Student: The target is a TIGR02453 family protein from Agrococcus. What kind of site does this antibody Fv face?

Target: MPFDGFSPESFAFYADLEAHNERPWWLEHKHRYDEHVRAPFEALAEELEPVASAVKVYRPYRDVRFAHDKTPYKTRQGLFAQRAPGIGWFLNLDATGVSMGGGFFGDASFTKAYRAAVEAVAAGTELEGIVRELEAAGYELGGERVKTAPRGVDPAHPRIELLRYRFLTARRHLTPEQAGGPELLDALFDTVDDLQPLVQWAVENVAPKR

Starting Fv: VH: QVQLQESGPGLVKPSETLSLTCTVSGFPVSSARWHWVRQAPGKGLEWLGVINQFLETNYNTPFTSRLTISVDTSKNQFSLKLSSVTAADTAVYYCARQKRMALAHWGQGTLVTVSS VL: EIVLTQSPDFQSVTPKEKVTITCRASQSVGRQLHWYQQKPDQSPKLLIKHGVYLVSGIPSRFSGSGSGTDFTLTINSLEAEDAATYYCQQTRKFSQTFGQGTKLEIK

Backbone model:
Amino acid sequence: MPFDGFSPESFAFYADLEAHNERPWWLEHKHRYDEHVRAPFEALAEELEPVASAVKVYRPYRDVRFAHDKTPYKTRQGLFAQRAPGIGWFLNLDATGVSMGGGFFGDASFTKAYRAAVEAVAAGTELEGIVRELEAAGYELGGERVKTAPRGVDPAHPRIELLRYRFLTARRHLTPEQAGGPELLDALFDTVDDLQPLVQWAVENVAPKR
Amino acid sequence: QVQLQESGPGLVKPSETLSLTCTVSGFPVSSARWHWVRQAPGKGLEWLGVINQFLETNYNTPFTSRLTISVDTSKNQFSLKLSSVTAADTAVYYCARQKRMALAHWGQGTLVTVSS
Amino acid sequence: EIVLTQSPDFQSVTPKEKVTITCRASQSVGRQLHWYQQKPDQSPKLLIKHGVYLVSGIPSRFSGSGSGTDFTLTINSLEAEDAATYYCQQTRKFSQTFGQGTKLEIK
């Protein structure tokens, strides 16, 4: 089915789920998820196929085997459009609206490669320029940060703030009104274009070589 | 404001290689997807191919053996080479920039005539 | 290959009338269809993105509708300057294609 945008019902579903996150409620209300969340996300994933090697629509179930919070369902829906493993663009929907962006995430080997690239003058200076442009365009940086200098990193390094990230993303947020209708697709492709320099930088500097 | 300008020889002999350059102003050539499109006299638009930010190319199927698209970042240009041309390759050639999946910016076009 | 078939190929039109041009895809393109206007001796100009989004600076008399396989470009009150050839383009597959074109002439 073609993507027709997210209706107010998409956001209302998650507002209700936050208050009723249990299996009996989910089963009674699953038709709302299927129609207003899953179907639009699957349609959106199809529209992203020309820009990514793979697009994944995440499952709604939480893995609670090792969690203190035993609620069985995620309070958001996500997708990831992959350029390379762990590198690409994302979109998430919850009760507050839609978040979209891009970057990379991965294991410790990704973090090691990232920090080596940020320490290097050429790649690190390039990333600073990319980040400056993204922030000027209204994107917010994300990624897990350590509180101080990472082990083995000079705390006085000129790019220390970037070195504190374990992985790096940039994202923006749209309210339910801004995310309504099929015009969200235009905003998403604008974000794909804006994030391309960061995704390209990550492919060149963070992805495993060969 | 992004501007594109095609340049190259207006006349090419049959069996030779057609070579065109698109000079990009107001935007880094390394930061977008760039297309070549042509239009034979009195005919419609024909998509030739694209080169992305990773220098990966996708060519229209009939042209895969003859077409090369490349980028020169030092001159802020991208180029088209079409080998073994015939009179059927006579056309106006356009370069274009992709934005949000559509071709938002176009060059002025340059006529290339393939003739003895 | 996705083939785009436009209708009509040619149309003589009277100013101020409503004009409808269709584009049919041989298989679904979702919303990955765009419309261009080309006036004589000019480069194509993007009018509508993703079937429905009017490009900034294009007059509001132009609108697009449709998704999947059937798309429509509408000019609600034709003006003389709208005499041009109109093309649809799909970007659903990497081997992108254009429709054959629809030429509008003023009576």

Tutor: A mostly helical surface, rich in acidic residues, with hydrophobic ones among them. None of these antibodies has been made or assayed; structures and binding effects alike are predictions. H: and L: mark the heavy and light chains, target residues have no prefix, and numbering is sequential along each chain.

Student: With the starting Fv as the baseline, what does L:R92M do in CDR-L3?

Tutor: L:R92 forms a salt bridge with E49. The swap is predicted to weaken binding greatly, and the mutant cannot be placed reliably. Methionine is long but neutral, so the missing charge probably matters.

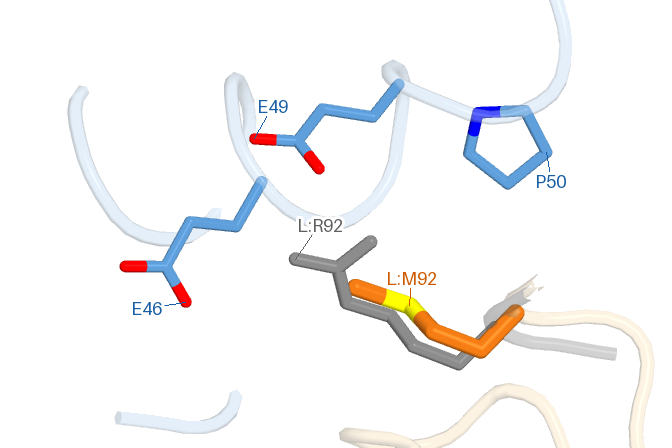
L:R92M near E46, E49 and P50, with the old side chain gray, the new one orange and target residues blue. In every panel, a dashed line is a polar contact in that particular model; only those that persist from model to model count as bonds in the text.

Student: And L:R31F, in CDR-L1?

Tutor: L:R31 pairs with D4, hydrogen-bonds to the F3 backbone and, through its own backbone, to E47, and rests against E47, P182 and L185. Phenylalanine is strongly disfavored by the calculation. No dependable complex emerges, plausibly because the ring cannot replace arginine's polar bonds.

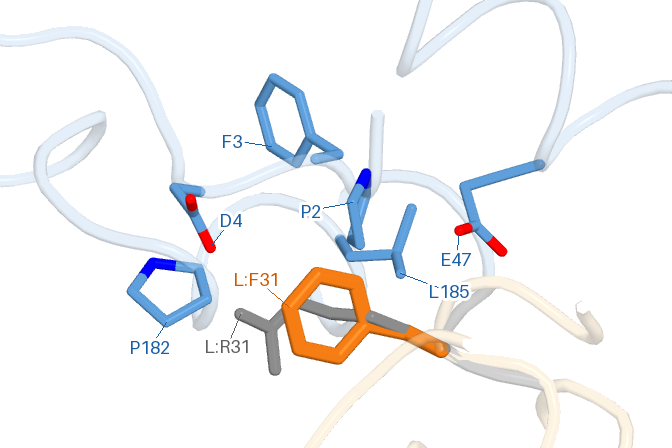
L:R31F overlaid on the baseline's pose, near F3, D4, E47, P182 and L185.

Student: What about L:Q32S next door?

Tutor: L:Q32 hydrogen-bonds to E47. This mutant badly underperforms in silico, and its placement is uncertain. Serine is likely too short to reach the glutamate.

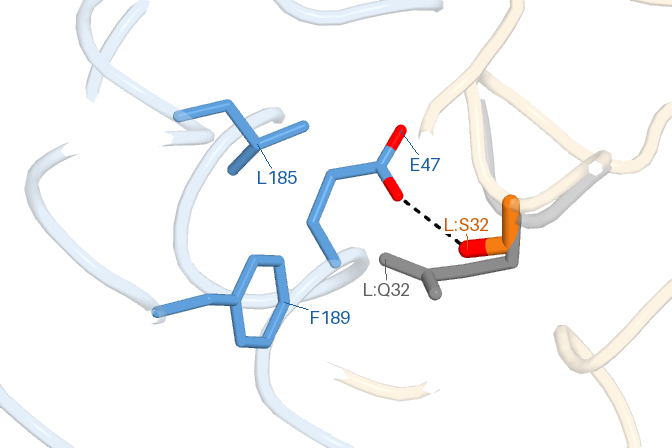
L:Q32S with E47, L185 and F189.

Student: How does L:T91L fare in CDR-L3?

Tutor: L:T91 only grazes P50. The calculation heavily disfavors leucine and gives no trustworthy arrangement. So faint a contact doesn't explain this, though a larger side chain might crowd the loop.

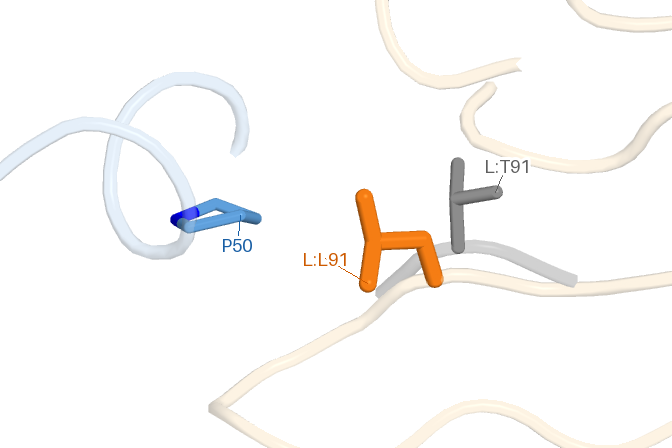
L:T91L beside P50.

Student: And L:V29N, back in CDR-L1?

Tutor: L:V29 just brushes E47. Predicted binding is about unchanged. Asparagine makes equally little contact, which may be why; the baseline keeps valine.

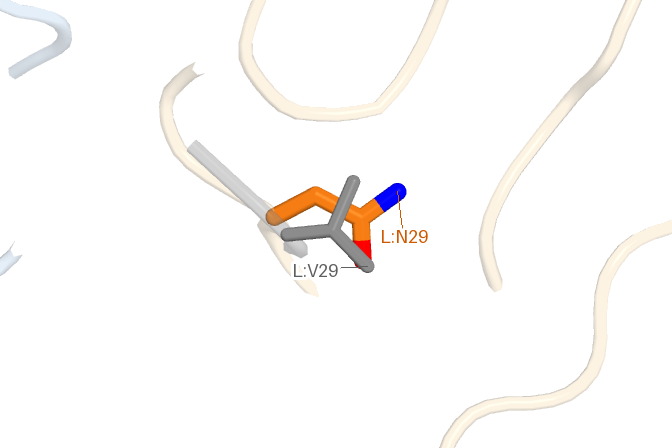
L:V29N, with no target residue close enough to show.

Student: What happens with H:E56W in CDR-H2?

Tutor: H:E56 makes a salt bridge to R83, on a target strand. Tryptophan is predicted to weaken binding sharply, leaving no clear binding mode. It removes the complementary charge, and its bulk may also fit poorly.

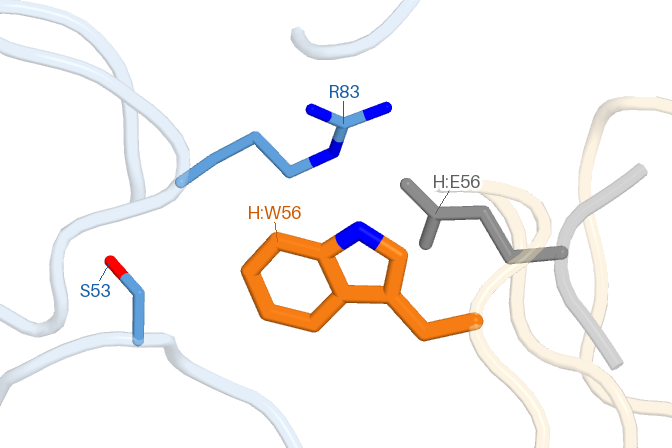
H:E56W with the target's S53 and R83.

Student: What about H:M101L in CDR-H3?

Tutor: H:M101 nestles against P50 and F189. In silico, the mutant underperforms by a wide margin. Its position is unresolved; perhaps branched leucine, though also hydrophobic, cannot fit where flexible methionine does.

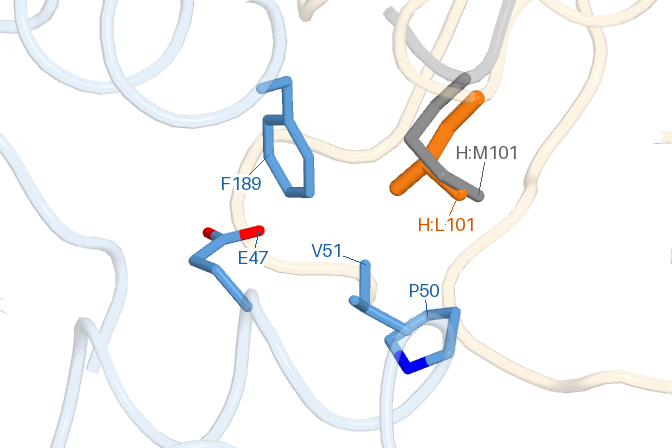
H:M101L among E47, P50, V51 and F189.

Student: And L:R31K?

Tutor: This is the arginine contacting F3, D4, E47, P182 and L185. Lysine is disfavored by the calculation. It keeps the D4 salt bridge, the backbone bond to E47 and contact with L185, but loses the F3 bond and the packing against E47 and P182. Charge apparently does only part of the job of arginine's broad guanidinium group.

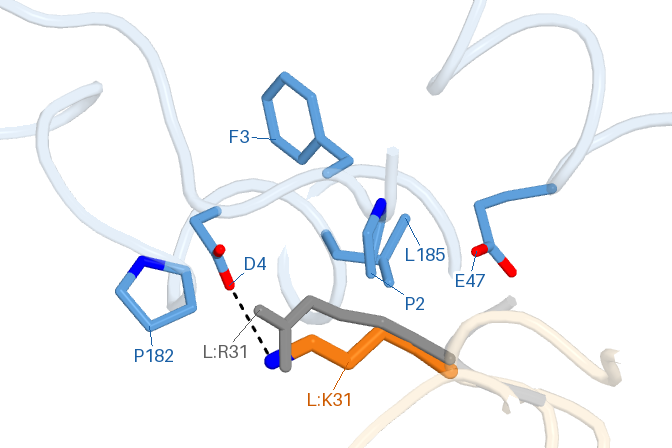
L:R31K near F3, D4, E47, P182 and L185.

Student: What does H:Q53P do in CDR-H2?

Tutor: H:Q53 lies against Q196, and its backbone hydrogen-bonds to Q200. Proline is predicted to strengthen binding, so this mutant becomes the baseline. It still meets Q196, while the Q200 bond and the packing of L:Y53 against E183 disappear. The contacts don't explain the gain; proline may hold the loop in a suitable shape.

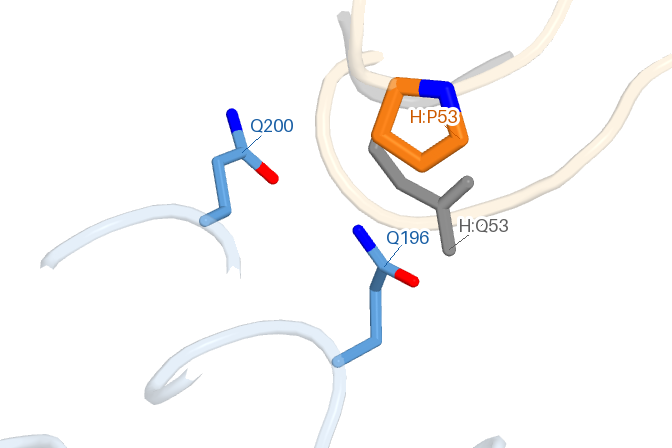
H:Q53P with Q196 and Q200.

Student: On that baseline, how does L:R92H do?

Tutor: L:R92 still pairs with E49. Histidine underperforms in silico. It only skims E46, E49 and P50, although L:Y53 regains its packing with E183. Like methionine, the mostly neutral histidine probably suffers from lacking the salt bridge.

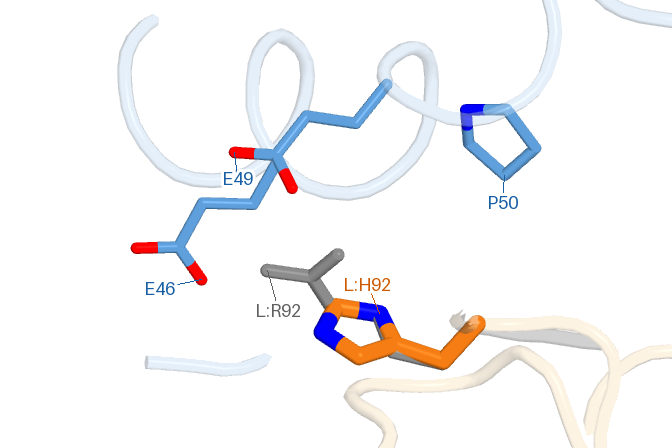
L:R92H near E46, E49 and P50.

Student: And L:R31N?

Tutor: Here L:R31 bonds with F3, D4 and E47 and leans on P182 and L185. The swap is predicted to weaken binding severely, with no convincing complex. Asparagine is polar, but presumably lacks the necessary reach and charge.

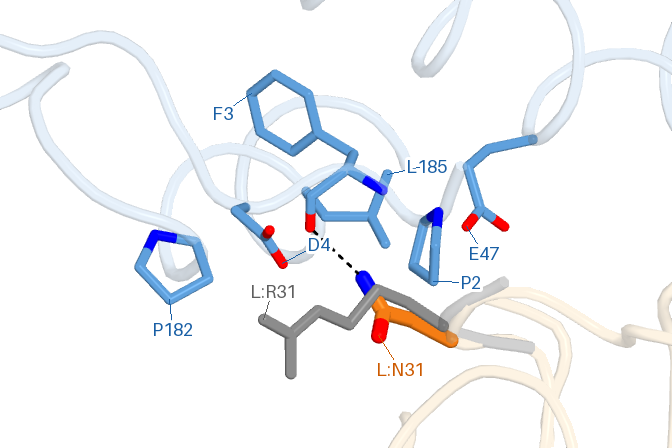
L:R31N with F3, D4, E47, P182 and L185.

Student: What about H:S31R, in the heavy chain's CDR-H1?

Tutor: H:S31 scarcely reaches Q196. The calculation favors arginine, which joins H:Q53P in the baseline. It forms a salt bridge with E133 and lies against P197, so the gain likely comes from reaching partners beyond serine's range.

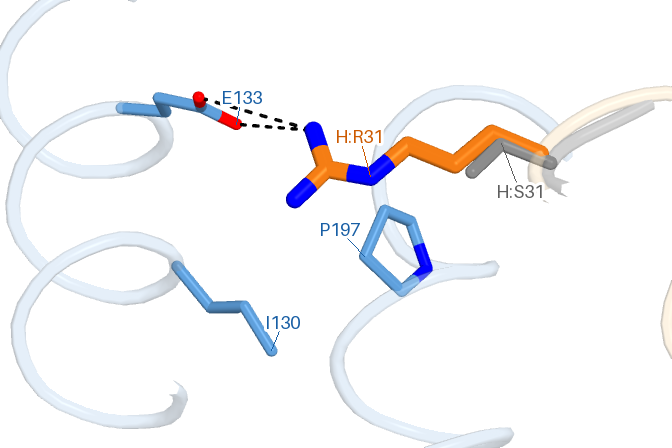
H:S31R near I130, E133 and P197.

Student: How does H:R100Y fare in CDR-H3?

Tutor: H:R100 forms salt bridges with D186 and D190, presses against both and F189, and bonds to D193 through its backbone. The mutant greatly underperforms in silico. Tyrosine retains only packing with D190, while L:Y53 gains a hydrogen bond to the E183 backbone. That seems poor compensation for losing a cation between two aspartates.

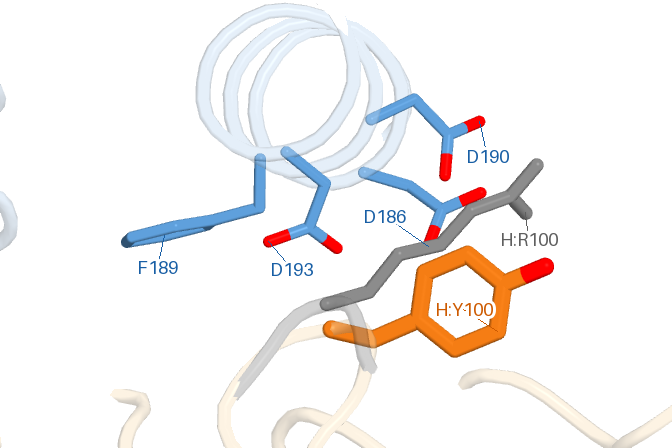
H:R100Y with D186, F189, D190 and D193.

Student: And L:Y53L, in CDR-L2?

Tutor: L:Y53 sits against E183 and D186. Leucine outperforms it in silico and is kept. It holds both contacts and adds P182; elsewhere, L:R92 gains a hydrogen bond to the E46 backbone and L:R31 loses its bond to F3. The more compact side chain may settle better against this helix.

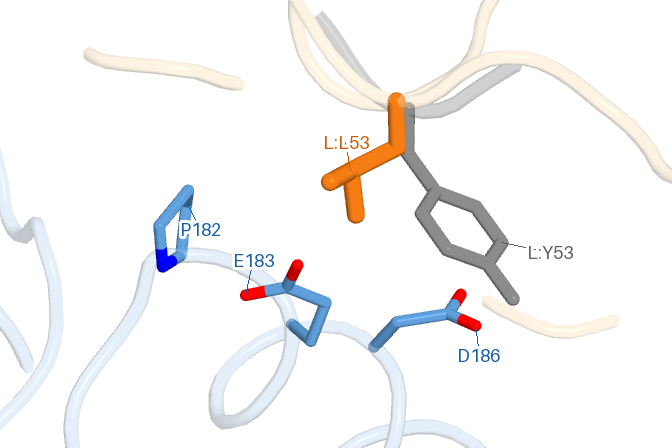
L:Y53L beside P182, E183 and D186.

Student: Which design comes out best overall?

Tutor: The one carrying H:Q53P, H:S31R and L:Y53L. It far outperforms the starting Fv in silico, and its interface is modelled with confidence.

Its sequence: VH: QVQLQESGPGLVKPSETLSLTCTVSGFPVSRARWHWVRQAPGKGLEWLGVINPFLETNYNTPFTSRLTISVDTSKNQFSLKLSSVTAADTAVYYCARQKRMALAHWGQGTLVTVSS VL: EIVLTQSPDFQSVTPKEKVTITCRASQSVGRQLHWYQQKPDQSPKLLIKHGVLLVSGIPSRFSGSGSGTDFTLTINSLEAEDAATYYCQQTRKFSQTFGQGTKLEIK

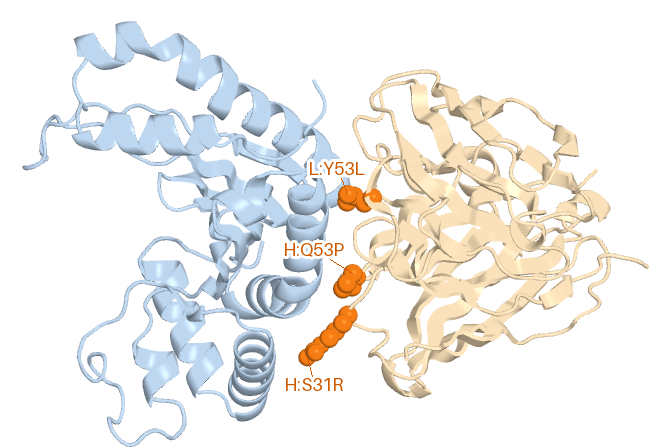
The whole final complex, with the target pale blue, the binder pale orange and side chains that differ from the start as orange spheres.

Student: So what does this target want from a binder?

Tutor: The predictions favor complementary charges: arginines at H:100 for D186 and D190, L:31 for D4, L:92 for E49 and H:31 for E133, plus H:E56 opposite R83. They also favor L:Q32 reaching E47, flexible H:M101 against P50 and F189, proline at H:53 and leucine at L:53. In the model, H:F54 covers R83, Q200 and V203, L:H50 meets F189 and L:K49 pairs with D186, though no swap probes them.

The calculation disfavors giving up the probed salt bridges or putting leucine at L:91. Even swaps that keep the chemical class, such as L:R31K, L:Q32S and H:M101L, are predicted to weaken binding, which suggests matching each side chain's reach and shape as well as its chemistry.